# Redesigning a nanobody against ribosomal protein uS8c

The target is small ribosomal subunit protein uS8c from Karenia.

Target sequence: MMVSDPVSDLFTRIRNAAMRKNKILTVPSTPISRGVAQILFDYNVLDDLQESIELALQKNSPNTLYLSLAYGGGRARTPKLKNIQRLSRPGARKYCKSKRIPRATKGPSILILSTSSGIMTGLQAQKQNLGGEALGYFTC

Starting nanobody, numbered sequentially: QVQLQESGGGLVQPGGSLRLSCAASGDRFVLSESGWYRQSPGKQRELVATITGFGTAEHVYSVKGRFTISRENAKNAWYLQMNSLKPEDTGVYYCHARPLTGPGSWGQGTQVTVSS

Modelled complex:
Amino acid sequence: MMVSDPVSDLFTRIRNAAMRKNKILTVPSTPISRGVAQILFDYNVLDDLQESIELALQKNSPNTLYLSLAYGGGRARTPKLKNIQRLSRPGARKYCKSKRIPRATKGPSILILSTSSGIMTGLQAQKQNLGGEALGYFTC
Amino acid sequence: QVQLQESGGGLVQPGGSLRLSCAASGDRFVLSESGWYRQSPGKQRELVATITGFGTAEHVYSVKGRFTISRENAKNAWYLQMNSLKPEDTGVYYCHARPLTGPGSWGQGTQVTVSS
């Protein structure tokens, strides 16, 4: 069986949790999931973000990331996350040079890149003059 | 770019108490682990206690029962309550923070002196 796309799985889980109006989503803590979650937290898509760590005296267990999804006030309880979509995938990776990042962020979308310096938004990568793999985008 | 500021050190008699505070500031961030370290004269910096965002705490054996680490997530602050202080607790105490992403940060240190 082919290995599934972990980034696509992450985005789908976040999108589904927001559609279902779940308060908490848990995912394995990885460099990618931590980076994506931090960006979503910075943009108030999440209202809380925590990592469960097994301390040195216990057997090593995978860390878990707890994403608390943010919703608008009032009775509609509309998710702050409007959309999140995968752009690159194993068989069709998509890369952005730093000077092309403004074109990839047309409208209210926030681009998520994987760069040599970590997971960051298109705006952050542009400021650092970095290119990278375009993982996806979100709107909020 | 997490910035840390310690407070609460000082001179105290054996058996006394001190409460150290560390406040983290900077851009919006999530701390995955925070803690206290100390450096006694002539020795290397050593761990004293750590605490996670969920309040799971760990203390080194030499301070168990006497020191208690706690954390206030809303303020991005954590504390070390030090009771029953002994002369061997003398040293410079440093707070340390490990953000969810990026490198860890150290405070500048606060002196704790336990002397009669």
């Amino acid at each position: 069986m082919m290995v599934s796309d972990p980034v696509s799985d992450l985005f789908t889980r976040i999108r589904n949790a927001a559609m279902r109006k779940n308060k908490i989503l848990t995912v394995p803590s990885t460099p990618i999931s931590r980076g994506v979650a931090q960006i979503l937290f910075d943009y108030n898509v999440l209202d809380d973000l925590q990592e469960s760590i097994e301390l040195a005296l216990q057997k090593n267990s995978p860390n878990t990331l707890y994403l608390s999804l943010a919703y608008g006030g009032g009775r509609a309880r509309t998710p702050k996350l409007k959309n999140i979509q995968r752009l690159s995938r194993p068989g069709a990776r998509k890369y952005c040079k730093s000077k092309r990042i403004p074109r990839a962020t047309k409208g209210p979308s926030i681009l998520i890149l994987s760069t040599s310096s970590g997971i960051m938004t298109g705006l952050q990568a542009q400021k650092q003059n970095l290119g990278g793999e375009a993982l996806g985008y979100f709107t909020c | 770019q997490v910035q840390l500021q310690e407070s609460g050190g000082g001179l105290v008699q054996p058996g006394g108490s001190l409460r150290l505070s560390c406040a983290a500031s900077g851009d919006r961030f999530v701390l995955s682990e925070s803690g206290w370290y100390r450096q006694s004269p002539g020795k290397q910096r050593e761990l004293v206690a750590t605490i996670t965002g969920f309040g799971t705490a760990e203390h080194v054996y030499s301070v168990k029962g006497r020191f208690t680490i706690s954390r206030e997530n809303a303020k991005n602050a954590w504390y070390l309550q030090m009771n029953s202080l002994k002369p061997e607790d003398t040293g410079v105490y440093y707070c340390h923070a490990r953000p969810l992403t990026g490198p860890g940060s150290w405070g500048q240190g606060t002196q704790v002196t336990v002397s009669s």

All structures and binding outcomes here are computed, and none has been checked by experiment.

## Step 1

Nanobody V30 rests on target F41 and L49, T56 grazes target L55, and E58 meets target L55 and L57. What does V30->H + T56->W + E58->I do?

Prediction: Modelled affinity decreases. No reliable pose emerges; polar histidine may suit valine's hydrophobic patch poorly.

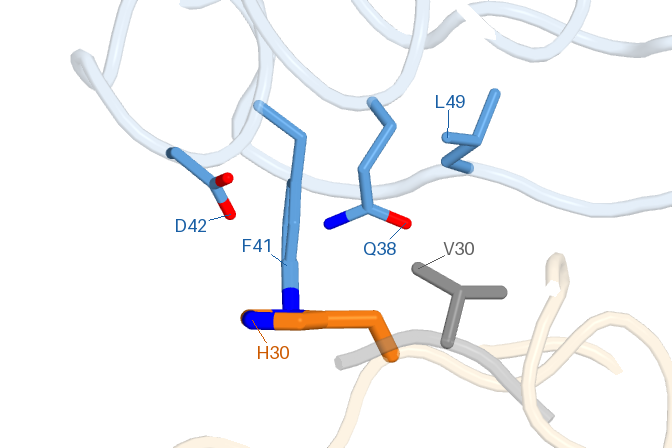
V30->H near target F41 and L49, with the old side chain gray, the new one orange and target residues blue. Here and below, any dashes link polar atoms that lie close in one sampled model; the description keeps to bonds found in a majority of the models.

## Step 2

Nanobody R28 lies against target F41, hydrogen-bonding to its backbone and to target N44, while F29 brushes target Q38 and F41. How does R28->H + F29->M + E58->M fare?

Prediction: The set is expected to be harmful. Its placement is uncertain, but histidine may lack the reach for arginine's hydrogen bonds.

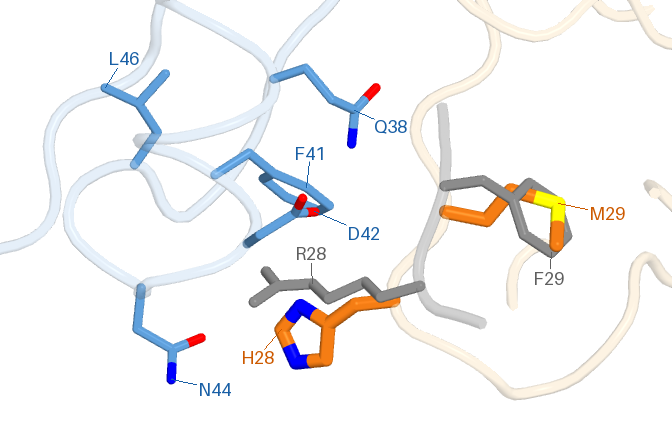
R28->H + F29->M beside target Q38, F41 and N44.

## Step 3

Nanobody S32 touches target E51, and L100 sits among target R34, L49, E51 and L65. What follows from V30->I + S32->F + L100->V?

Prediction: Computed affinity falls, and the contacts cannot be assigned. Phenylalanine might crowd serine's site, or valine underfill leucine's.

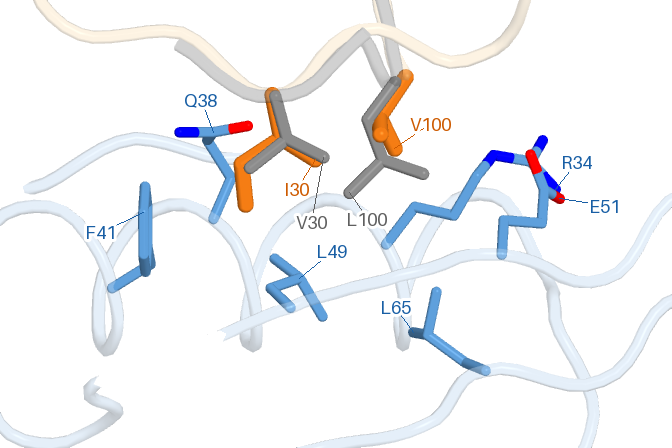
L100->V + V30->I, overlaid on the parent's pose, near target R34, F41 and L49.

## Step 4

Nanobody F54 lies across target Q50, E51, S52 and Y66. What happens with R28->K + F54->G?

Prediction: Expected affinity decreases, with no dependable pose. Lysine keeps the charge but lacks arginine's branched hydrogen-bonding tip, and glycine removes the ring; either could matter.

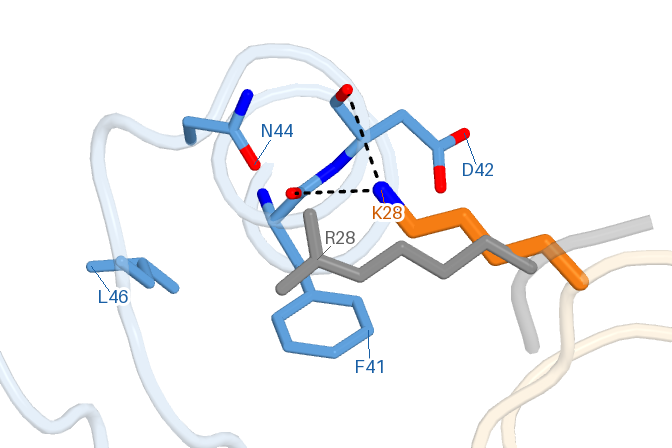
R28->K beside target F41, N44 and L46.

## Step 5

Nanobody R28 and V30 both lean on target F41. How does R28->D + V30->I compare with the parent?

Prediction: The pair is predicted to be harmful. The geometry is unresolved, though a short, negative aspartate seems ill suited to backbone oxygens and nearby target D42.

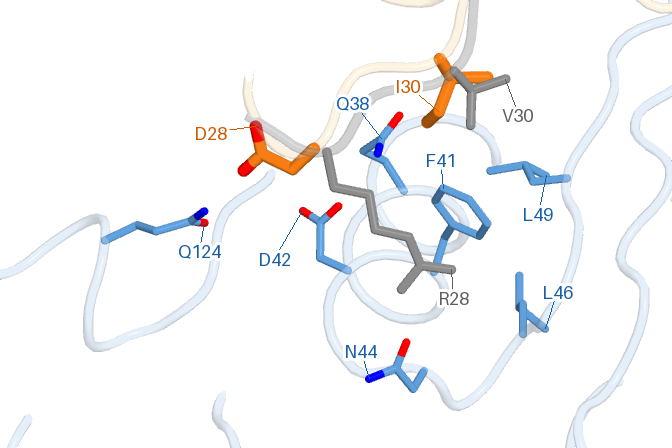
V30->I + R28->D, overlaid on the parent's pose, near target F41, D42 and L49.

## Step 6

Nanobody R98 only skims target E51 and I53. What comes of F54->T + E58->A + R98->I?

Prediction: Modelled binding weakens, without a clear pose. Smaller side chains at 54 and 58 may give up packing, and a positive charge near target E51 disappears.

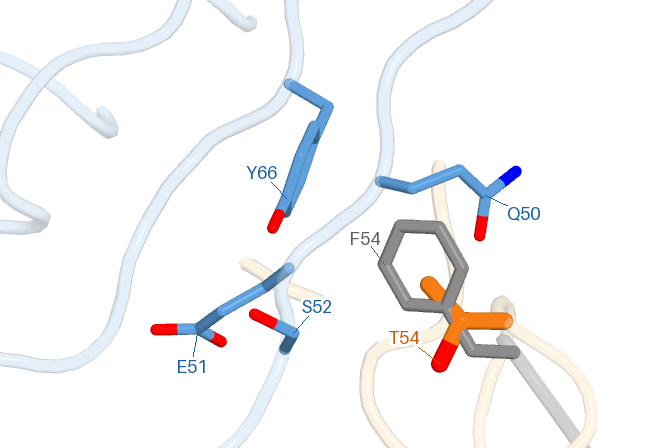
F54->T beside target Q50, E51, S52 and Y66.

## Step 7

Nanobody G53 makes slight contact with target Q50. What does S32->D + G53->A + F54->T bring?

Prediction: Computed affinity drops. The arrangement is uncertain, but aspartate could repel target E51, and the ring at 54 is again missing.

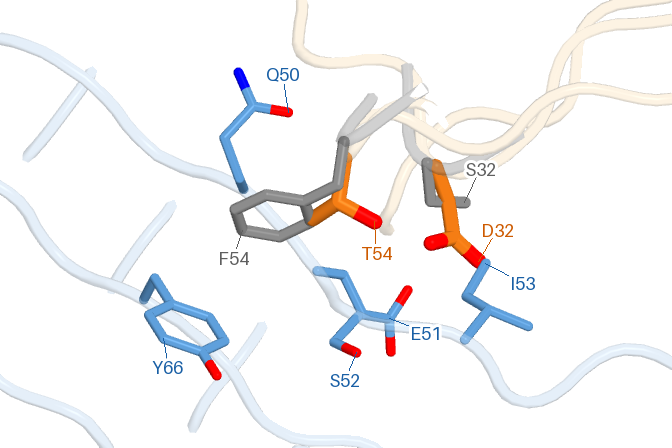
F54->T + S32->D, overlaid on the parent's pose, near target E51 and Y66.

## Step 8

Nanobody S32 and F54 both touch target E51. How does S32->I + F54->Y turn out?

Prediction: These replacements are expected to be harmful. No trustworthy pose shows whether isoleucine's bulk or tyrosine's hydroxyl is responsible.

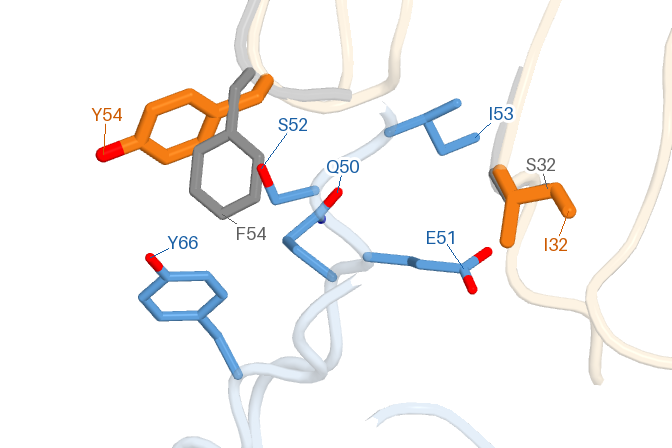
F54->Y + S32->I, overlaid on the parent's pose, near target E51, I53 and Y66.

## Step 9

Nanobody R28, S32 and E58 rest against target F41, E51 and L55, respectively. What about R28->T + S32->Y + E58->Q?

Prediction: Modelled affinity decreases, so the starting design remains the parent. Placement is unclear; threonine may be too short, or tyrosine too large.

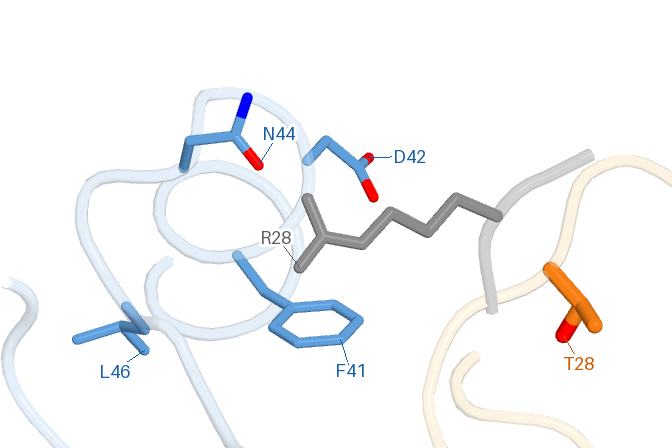
R28->T, overlaid on the parent's pose, near target F41 and N44.

## Step 10

Nanobody E33 grazes target I53 and L55, while G104 has no consistent target contact. What does E33->L + G104->D do?

Prediction: Computed affinity increases greatly, and this design becomes the parent. L33 still only grazes the same residues, and D104 finds no steady partner. Nanobody S32 gains a hydrogen bond to target E51, while L100 loses contact with target L65. Removing a charge beside hydrophobic target residues may help, but neither replacement is tested alone.

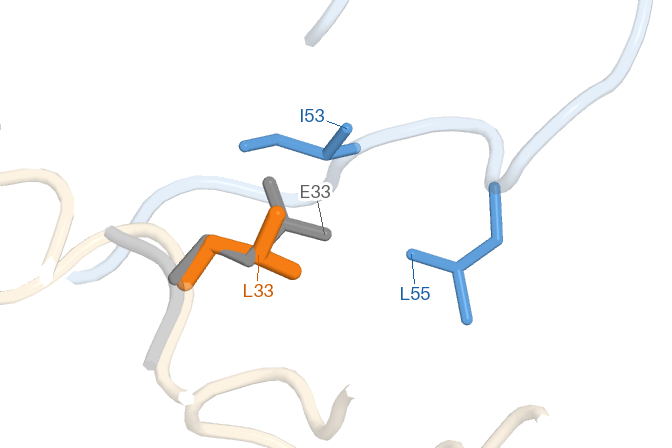
E33->L beside target I53 and L55.

## Step 11

Nanobody R28 now also hydrogen-bonds to the backbone of target L46, and F29 still brushes target Q38 and F41. How does R28->Y + F29->W fare?

Prediction: Expected affinity declines. Y28 merely skims target Q38, and W29 makes no lasting contact. Losing arginine's hydrogen bonds and packing is the likely cause.

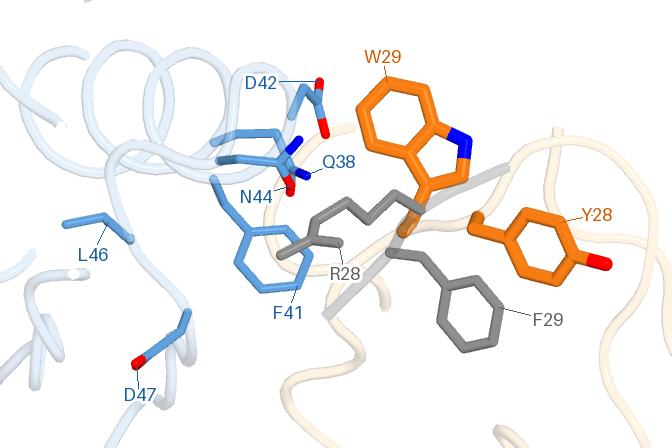
R28->Y + F29->W near target Q38, F41, N44 and L46.

## Step 12

Nanobody T50 lightly touches target L55. What results from R28->Y + T50->Y?

Prediction: The pair is predicted to be very harmful, and no reliable pose emerges. Added bulk at 50 may compound the loss of arginine.

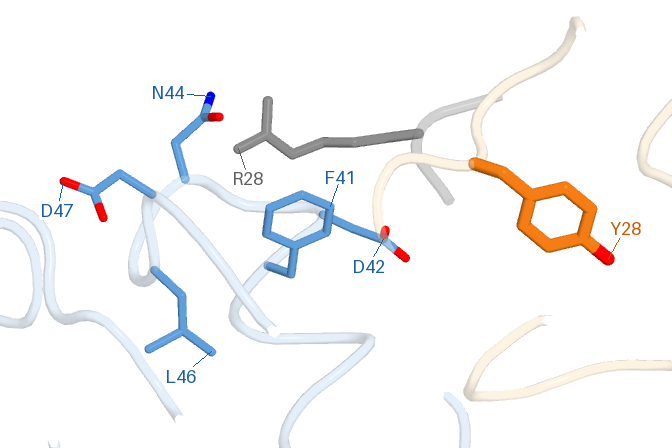
R28->Y, overlaid on the parent's pose, near target F41, N44 and L46.

## Step 13

Nanobody V30 still covers target F41 and L49, and T101 leans on target R34. What happens with V30->N + T101->I?

Prediction: Modelled affinity falls sharply. The new contacts are unknown, but asparagine's polar amide would be a poor match for valine's hydrophobic partners.

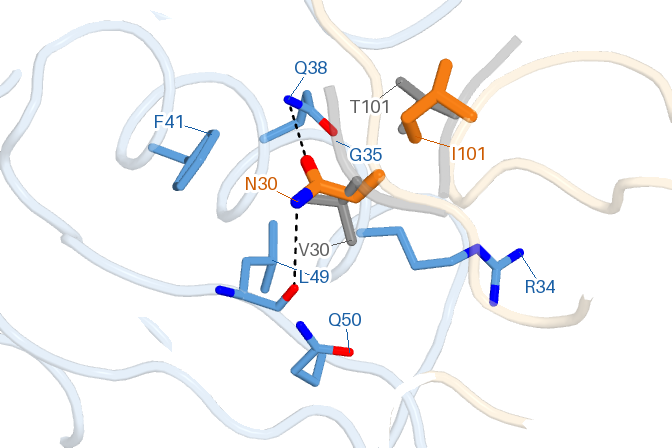
V30->N + T101->I near target R34, F41 and L49.

## Step 14

Nanobody F29 brushes target Q38 and F41, L33 grazes target I53 and L55, and T101 meets target R34. What does F29->I + L33->I + T101->V bring?

Prediction: The set is expected to be very helpful and is carried into the new parent. I29 only skims target F41, I33 settles against target I53, and V101 reaches target Q38 as well as R34. The backbone of nanobody R28 gains a hydrogen bond to target Q38. Compact, branched nonpolar side chains may allow a closer fit, though no single replacement can take the credit.

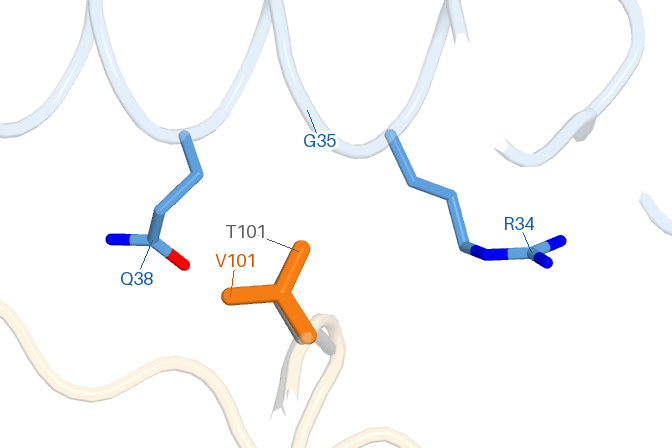
T101->V beside target R34, G35 and Q38.

## Step 15

Nanobody L31 grazes target Q50, S32 hydrogen-bonds to target E51, and E58 rests on target L55. How does L31->S + S32->F + E58->D turn out?

Prediction: Computed affinity decreases steeply, with no dependable pose. Phenylalanine cannot supply serine's hydroxyl, and losing leucine might unsettle the loop.

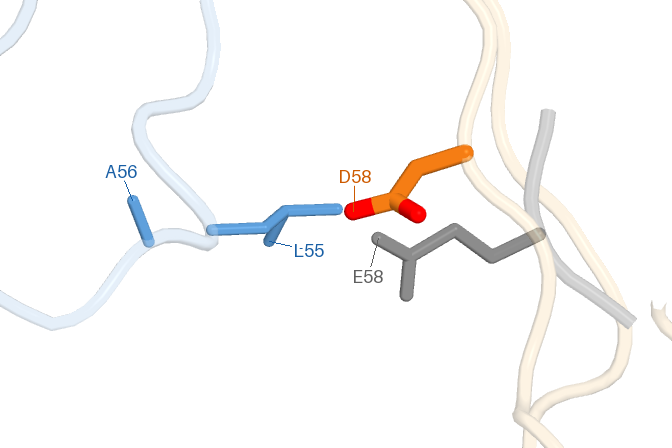
E58->D beside target L55 and A56.

## Step 16

Nanobody I33 meets target I53, and F54 still spans target Q50, E51, S52 and Y66. What follows from I33->L + F54->M + E58->D?

Prediction: The set is predicted to be harmless but brings no clear gain, so the parent stays. L33 holds target I53, M54 keeps the ring's partners except target E51, and D58 only brushes target L55. Leucine and methionine probably preserve enough nonpolar packing. Since E58->D is tolerated here, the other replacements look more responsible for step 15.

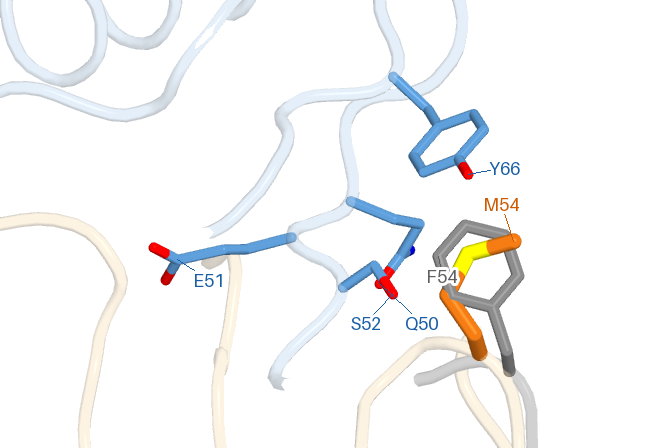
F54->M beside target Q50, E51, S52 and Y66.

## Step 17

Nanobody R28 hydrogen-bonds to target Q38, F41, N44 and L46 and lies against target F41 and D42, while V101 touches target R34 and Q38. What does R28->G + V101->P do?

Prediction: Expected affinity drops greatly, and placement is uncertain. Glycine removes arginine's whole side chain and proline may distort its loop, so both could contribute.

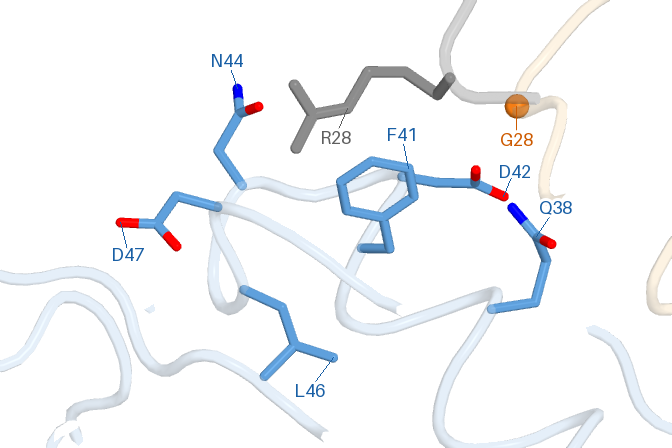
R28->G, overlaid on the parent's pose, near target Q38, F41, N44 and L46.

## What this target wants from a binder

The best design comes from step 14 and carries F29->I + E33->I + T101->V + G104->D. Its modelled interface is confident, and its predicted binding is far better than the starting design's.

Final sequence: QVQLQESGGGLVQPGGSLRLSCAASGDRIVLSISGWYRQSPGKQRELVATITGFGTAEHVYSVKGRFTISRENAKNAWYLQMNSLKPEDTGVYYCHARPLVGPDSWGQGTQVTVSS

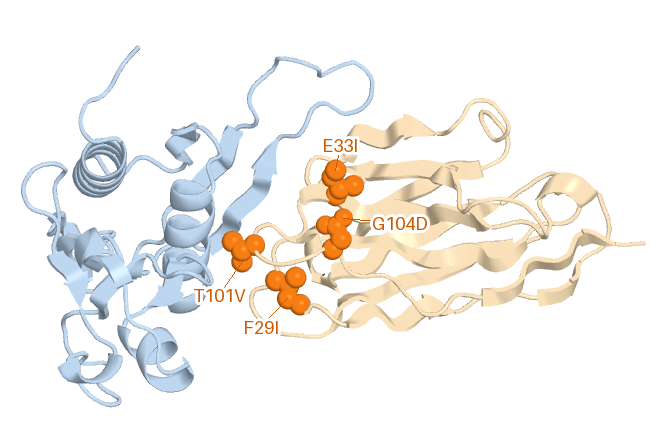
The final complex, with the target pale blue, the nanobody pale orange and side chains that differ from the start as orange spheres.

In the nanobody's CDR1 loop, the predictions favor arginine at 28, reaching target N44 and the backbone of target F41 and L46. Every variant replacing it fares worse, although always alongside other replacements. They also favor a small hydrophobic valine at 30 against target F41 and L49, serine at 32 for a hydrogen bond to target E51, and isoleucine or leucine at 33 beside target I53.

In CDR2, the favored design places phenylalanine at 54 over target Q50, S52 and Y66, where methionine also appears acceptable, while nanobody T52 and E58 rest on target L55. In CDR3, nonpolar L100 and V101 together cover target R34, Q38, L49 and E51. Nanobody I29 and D104 accompany the gains, but their contacts do not establish a role.

The predictions argue against combinations that remove arginine at 28, put a polar residue at 30, add bulk or negative charge at 32, or shrink 54 to glycine or threonine.